# Shaping a minibinder against a Dorea GGDEF domain-containing protein

How does a small protein hold on to a surface where oily side chains lie among charged and polar ones? Burying the oily groups is favorable, but each polar group taken out of water needs a new partner. Our target, a GGDEF domain-containing protein from Dorea, poses this problem to an 84-residue minibinder.

Target sequence: MRVFFYVKIYAFLSVSINHIEYFKGKYGILYTENILRKGVQILQESAKEDVKIRRVSENIFCFWLMEPVELELYIQQLKEAFRKKGEEEDLPFSSSIGAIYNNTIGKENIDELIDRCGKMRLLNEKHAEAEFSEGKMKML

Starting binder: MPLEEFKEMIREAKENGRKIKKERYELDGETFILIYDEEAKDKNKAAAFVFKDGDQWYFAISYPEGESMMYPIDEDDAKFLLSQ

Predicted complex (target, then binder):
């Protein structure tokens, strides 16, 4: 039944672009909007026809992966793209990620899975922002 | 499934006299327990969160660069991990 009329979603990611409040405070809003634009470019370039991206806030994005995927490899490629961009721009450009394979077999609401991804991403984000604020600016 | 690989990491650590460490994290009233081997050589499989959301337990590998992948686990596996 669901195979005929539903797009299969294989995995979800919640992704944040880190350090936005630091950039706003140090460089101002226009600079920060440019950083966000660069981050969106990375996310869009990592996404193809089989990935839907929804921006849920200024710096937070949700991904729906619509084909079978090696999730660990996908995440690593995304993190590498952010690392490369940070090197090119000489900025501590980074992201935080929570992810889950879609294991829904009629038991769970997809919104609940997305919420869990967001919680895990937020935990990672808080850890990253705490380390950044403590003056550990060079994470090379 | 990464859970079995993580269980094997725990067994190997204990066989080599290493202690498994646990740390408690609080986020918006929810508790996450990080379980890890500080001396592990393979950092990609050395740490994981265990937590409960509603009636479902989750296991989440904690990778070194701030990302996590979550897997549903049963209560027996959660209790095993938390007892380490």
């Amino acid at each position: 039944m669901r195979v005929f009329f539903y797009v299969k979603i294989y995995a979800f990611l919640s992704v944040s672009i880190n350090h936005i409040e630091y950039f706003k405070g140090k460089y101002g809003i226009l600079y920060t909007e440019n950083i966000l634009r660069k981050g969106v470019q990375i996310l869009q370039e990592s996404a193809k026809e089989d990935v839907k991206i929804r921006r849920v806030s200024e710096n937070i994005f949700c991904f729906w992966l619509m084909e079978p995927v090696e999730l660990e490899l996908y995440i690593q490629q995304l993190k590498e793209a952010f690392r490369k961009k940070g090197e090119e721009e000489d900025l501590p450009f980074s992201s935080s990620i929570g992810a889950i394979y879609n294991n829904t077999i009629g038991k769970e609401n997809i919104d609940e899975l997305i919420d869990r991804c967001g919680k895990m991403r937020l935990l990672n984000e808080k850890h990253a922002e705490a380390e950044f604020s403590e003056g550990k600016m060079k994470m090379l | 499934m990464p859970l079995e690989e993580f269980k094997e990491m725990i067994r190997e650590a204990k066989e080599n006299g290493r202690k498994i460490k646990k740390e408690r994290y609080e986020l918006d009233g929810e508790t996450f327990i990080l379980i890890y081997d500080e001396e592990a050589k393979d950092k990609n499989k050395a740490a994981a969160f265990v937590f409960k959301d509603g009636d479902q337990w989750y296991f989440a590998i904690s990778y070194p660069e701030g990302e996590s992948m979550m897997y549903p686990i049963d209560e027996d596996d959660a209790k095993f991990l938390l007892s380490q």

Every structure and effect on binding here is a computed, presumably reasonable guess, and none is measured. All substitutions are in the binder, and each design is built on the best design so far and compared with it.

## Tyr58 to Glu

Does changing Tyr58 to Glu make the binder hold more tightly? No, predicted binding is weaker. An aromatic ring on the fourth strand becomes an acid, but neither version docks reliably, so contacts cannot explain the loss.

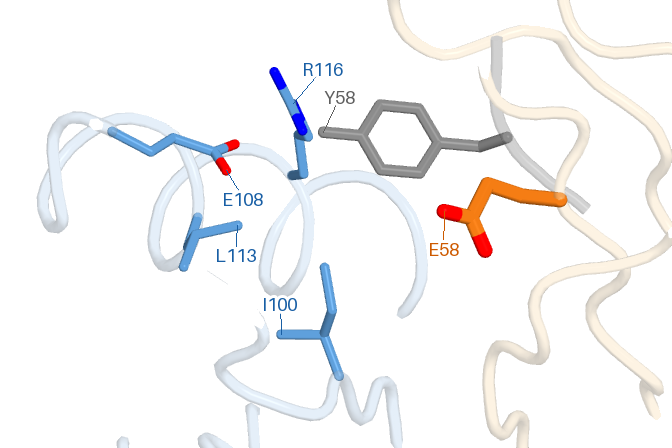
Tyr58 to Glu near target Ile100, Glu108 and Arg116, with the old side chain gray, the new one orange and target residues blue. In every panel, a dashed line is a polar contact in that particular model; a bond that most other predictions lack is treated as absent in the text.

## Glu67 to Gln and Met70 to Glu

How does the design with Glu67 to Gln and Met70 to Glu fare? It is predicted to fare worse. The fifth strand loses a charge and the following loop gains one. With placement still uncertain, we cannot blame either change.

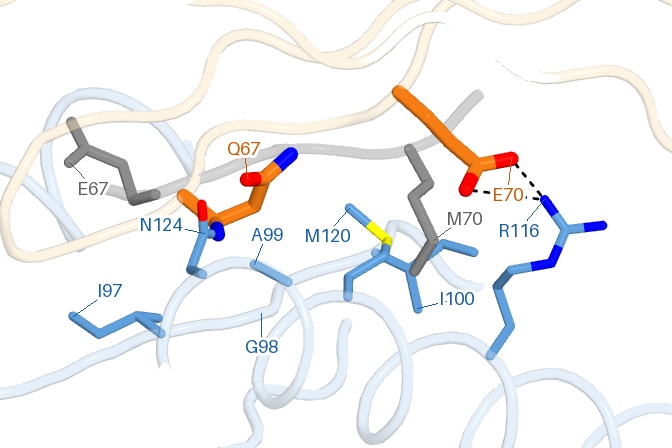
Glu67 to Gln and Met70 to Glu, with target Ile97, Ile100, Arg116 and Met120.

## Ser68 to Pro and Tyr71 to Ile

Better, worse or a tie for Ser68 to Pro with Tyr71 to Ile? Worse, by prediction. Proline removes a backbone NH that strands use for pairing, and isoleucine replaces a loop's aromatic ring. Either could matter, but there is no dependable complex to consult.

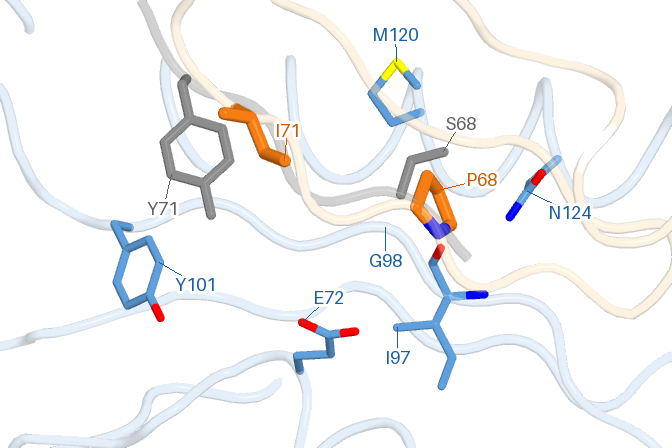
Ser68 to Pro and Tyr71 to Ile, with target Ile97, Tyr101, Met120 and Asn124.

## Asp53 to Tyr and Ser68 to Trp

Does binding drop with Asp53 to Tyr and Ser68 to Trp? Yes, it is expected to drop. Two small polar strand residues become bulky aromatics, and the binder still finds no settled position.

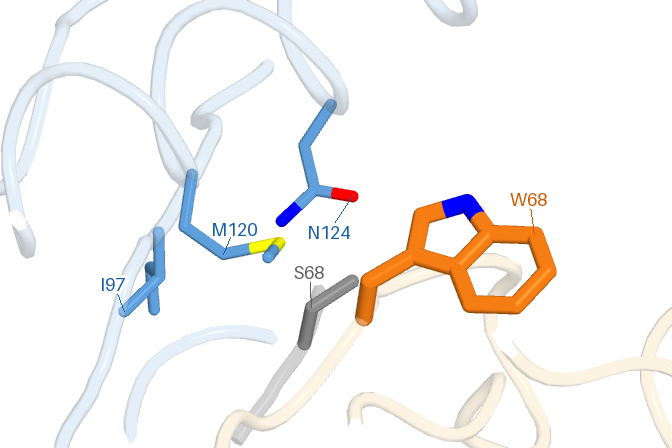
Ser68 to Trp, with target Ile97, Met120 and Asn124.

## Gly66 to Gln

Is Gly66 to Gln predicted to strengthen or weaken binding? It is predicted to weaken it. Glutamine restricts the fifth strand's backbone more than glycine does, though without reliable docking the cause remains open.

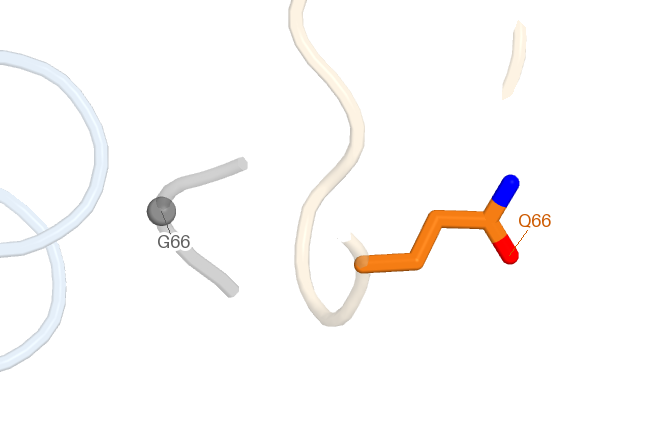
Gly66 to Gln, with the old binder laid onto the new pose and no target residue close enough to draw.

## Leu27 to Ala

Does Leu27 to Ala give tighter binding? No, predicted binding is essentially unchanged. Trimming this first-strand side chain in a binder with no clear placement says little about its value at an interface. The starting binder remains the best design so far.

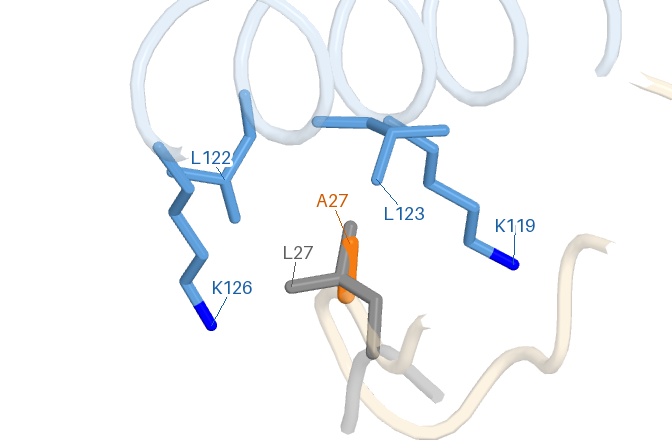
Leu27 to Ala, with target Lys119, Leu122, Leu123 and Lys126.

## Ser62 to Arg

How would you expect Ser62 to Arg to fare? It fares better in the prediction, and the binder now docks convincingly. The loop arginine lies against target His127 and hydrogen-bonds to it. Its long reach and flat guanidinium group plausibly supply an anchor that serine cannot. We carry Arg62 forward.

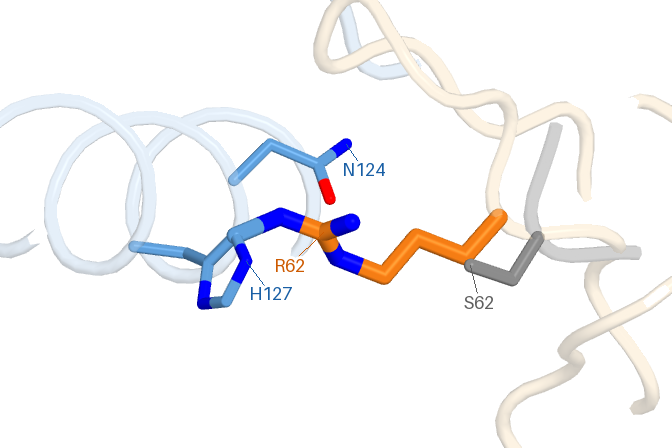
Ser62 to Arg, with target Asn124 and His127.

## Glu67 to Phe and Met70 to Ile

Would you call Glu67 to Phe with Met70 to Ile better, worse or a tie? Better, as modelled. Position 67 gives up a salt bridge to target Lys79, keeps target Ile75 and Ile97, and adds Gln76. A ring probably suits those isoleucines better than a carboxylate does.

Ile70 retains the backbone hydrogen bond to target Ala99 and contact with Ile100, Arg116 and Met120, but leaves Cys117. Elsewhere, binder Tyr25 meets target Leu123 and binder Phe32 meets target Lys119. We keep both substitutions without knowing their separate contributions.

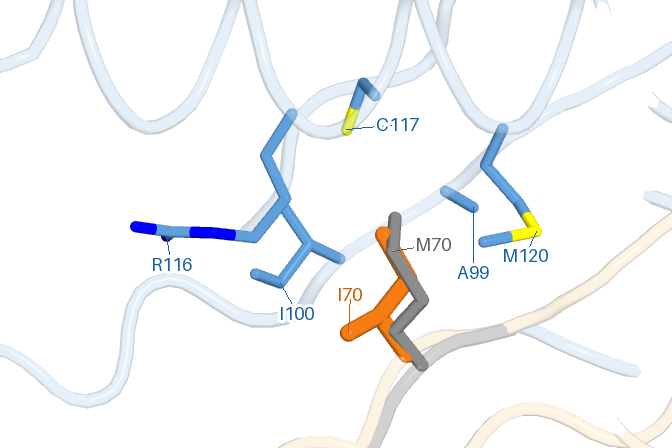
Met70 to Ile, with target Ala99, Ile100, Arg116, Cys117 and Met120.

## Asp28 to Glu and Phe67 to Met

Does binding fall with Asp28 to Glu and Phe67 to Met? Yes, computed binding falls. Either acid at loop position 28 only grazes target Lys119. Methionine keeps the ring's neighbors and adds target Lys79, while binder Phe32 loses target Lys119. A flexible chain may fill the space less well than a ring, but the paired change leaves that uncertain.

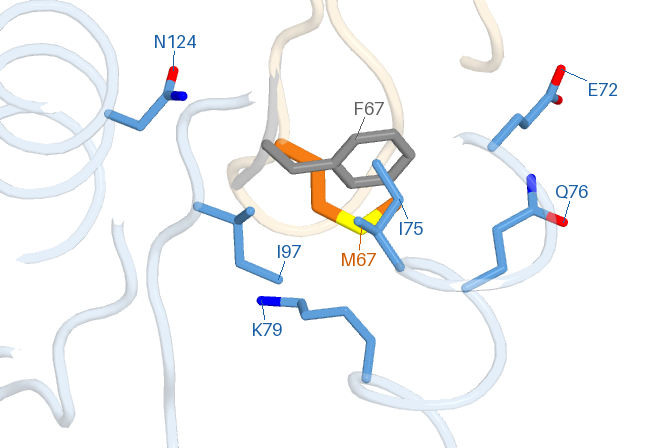
Phe67 to Met, with target Ile75, Gln76, Lys79 and Ile97.

## Arg62 to Asp

Should Arg62 to Asp strengthen or weaken binding? It is predicted to weaken it greatly. The short acid loses arginine's hydrogen bond and scarcely reaches target Asn124 and His127. Binder Tyr25 and Phe49 pick up contacts with that histidine, including a hydrogen bond from the tyrosine, but apparently cannot compensate.

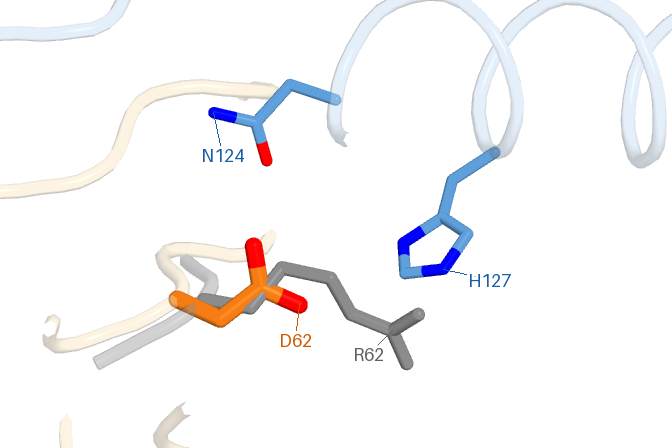
Arg62 to Asp, with target Asn124 and His127.

## Arg62 to Lys

Does the Arg62 to Lys design bind more tightly? No, predicted binding is far weaker. Lysine keeps the positive charge and still touches target His127, but the hydrogen bond disappears. Charge alone therefore seems insufficient, and arginine's shape and arrangement of donors probably matter.

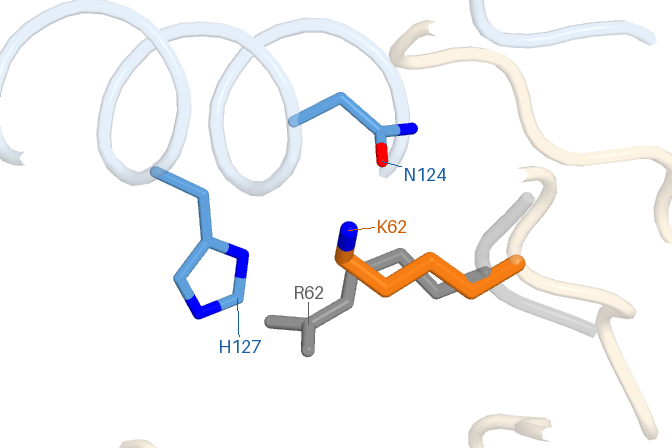
Arg62 to Lys, with target Asn124 and His127.

## Phe32 to Tyr and Ser68 to His

How do Phe32 to Tyr and Ser68 to His fare together? Far worse, the prediction says. On the second strand, Tyr32 keeps target Met120 and Leu123 but loses Lys119. His68 preserves backbone pairing with target Ile97 and Ala99, yet loses serine's contact with Met120 and hydrogen bond to Asn124. Binder Gly66 also unpairs from target Ile97. Histidine may crowd this junction, although neither substitution is tested alone.

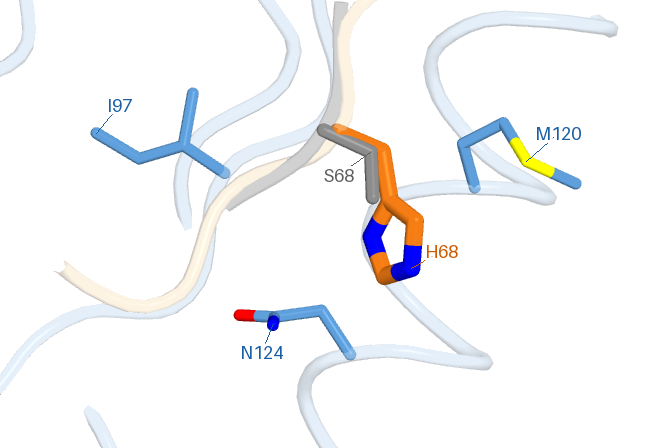
Ser68 to His, with target Ile97, Met120 and Asn124.

## Lys41 to Val and Gly54 to Asn

Is Lys41 to Val with Gly54 to Asn better, worse or a tie? Better, by prediction. Both sit in loops. Position 41 has no lasting contact with the target before or after, and Asn54 merely brushes target Glu112 and Arg116, where glycine had no steady partner. The contacts do not explain the gain, but both substitutions go forward.

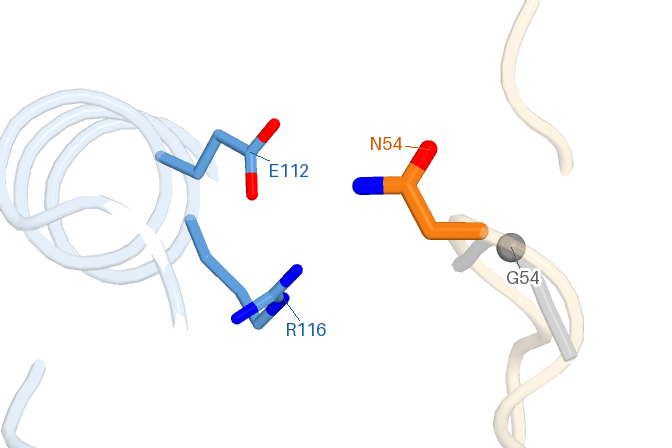
Gly54 to Asn, with target Glu112 and Arg116.

## Tyr63 to Phe and Phe67 to Arg

Does binding drop with Tyr63 to Phe and Phe67 to Arg? Yes, predicted binding drops sharply. Either ring at loop position 63 rests on target Glu72. Arg67 gains target Lys79 and a hydrogen bond to Ser95, but loses Glu72, Gln76 and a backbone hydrogen bond to Asn124. Binder Arg62 also stops lying against target His127. A positive charge beside the target's isoleucines and lysine is plausibly costly, though the lost hydroxyl at 63 may contribute.

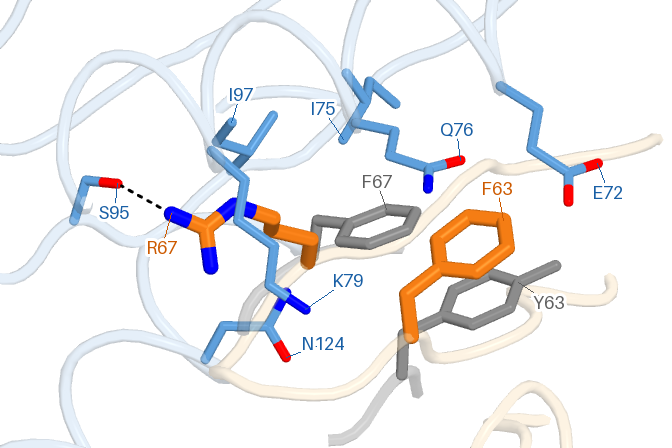
Tyr63 to Phe and Phe67 to Arg, with target Glu72, Ile75, Lys79, Ser95 and Ile97.

## Met69 to Ile

Will Met69 to Ile strengthen or weaken binding? It is predicted to strengthen it. Isoleucine keeps target Leu71, Glu72 and Ile75 and adds Tyr101, while binder Phe67 gains target Lys79. Side chains branched near the backbone favor strands, so Ile69 may steady the fifth strand as well as widening its contact. We keep it.

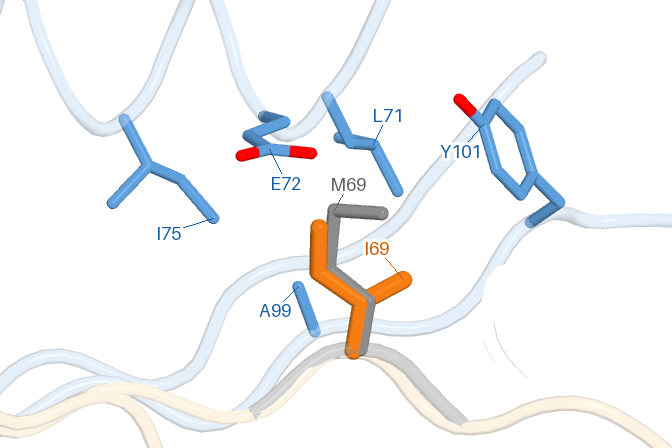
Met69 to Ile, with target Leu71, Glu72, Ile75 and Tyr101.

## Tyr25 to Phe

Does Tyr25 to Phe tighten binding? No, modelled binding stays about the same. Both rings sit against target Leu123 from the first strand, suggesting that the hydroxyl adds little. The best design so far retains Tyr25.

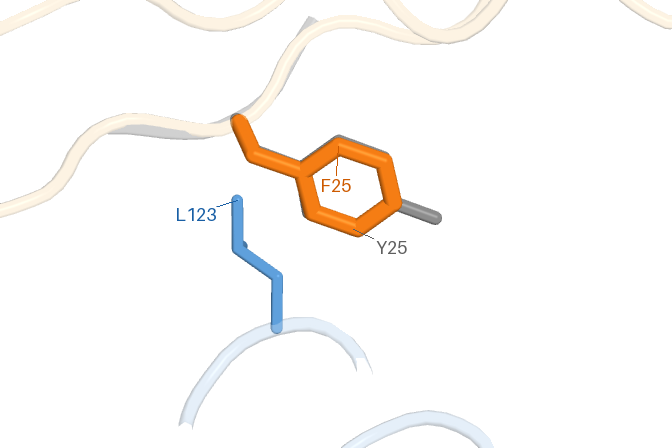
Tyr25 to Phe, with target Leu123.

## Arg62 to His

How does Arg62 to His fare? Far worse, as predicted binding goes. Histidine hydrogen-bonds to target Asn124 and leaves His127, probably because it is too short. Binder Tyr25 also loses target Leu123, and binder Phe67 loses its backbone hydrogen bond to target Asn124.

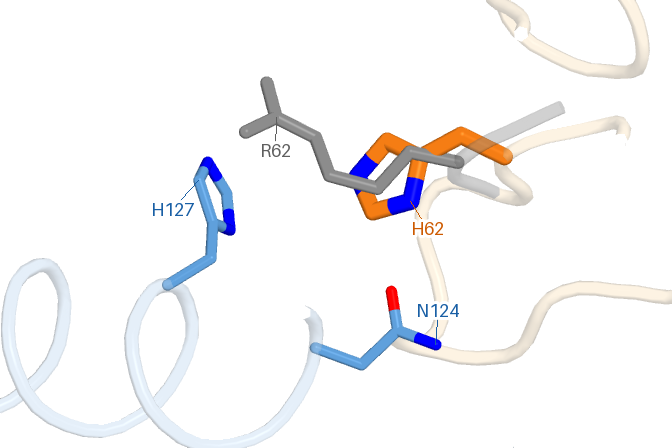
Arg62 to His, with target Asn124 and His127.

## What this target wants

The best design overall combines Lys41 to Val, Gly54 to Asn, Ser62 to Arg, Glu67 to Phe, Met69 to Ile and Met70 to Ile. It is predicted to bind far better than the start, with a confidently modelled interface.

Final binder: MPLEEFKEMIREAKENGRKIKKERYELDGETFILIYDEEAVDKNKAAAFVFKDNDQWYFAIRYPEGFSIIYPIDEDDAKFLLSQ

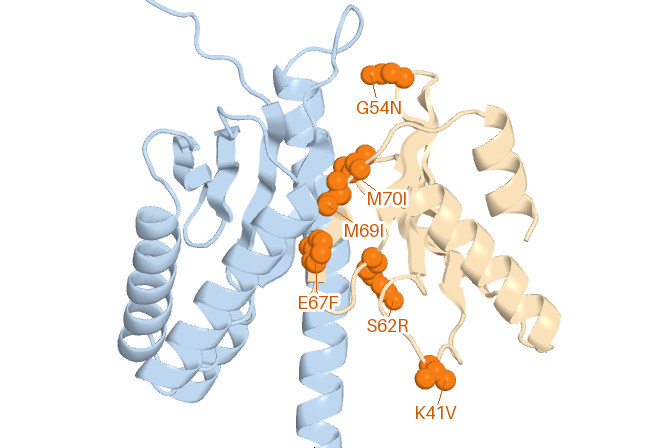
The final complex, with the target pale blue, the binder pale orange and side chains that differ from the start as orange spheres.

The predictions favor a binder that pairs with a target strand, joining the backbone of binder Gly66, Ser68 and Ile70 to target Ile97 and Ala99. Along this stretch they favor a small polar residue at 68 and hydrophobic neighbors: a ring at 67 and isoleucine at 69, both against target Ile75, and isoleucine at 70 against target Ile100 and Met120. Of these side-chain preferences, only that at 69 is tested alone.

The clearest preference is arginine at binder position 62, reaching target His127. Around this core, binder Tyr25, Leu27, Phe32 and Phe49 cover the target helix bearing Lys119, Met120 and Leu123, while binder Glu30 and Asp53 form salt bridges with target Lys119 and Arg116, respectively.

The predictions disfavor serine, aspartate, lysine and histidine at 62. More tentatively, since the evidence comes from paired substitutions, they disfavor bulk or proline at 68, a charged or flexible side chain at 67, and an acid at 70.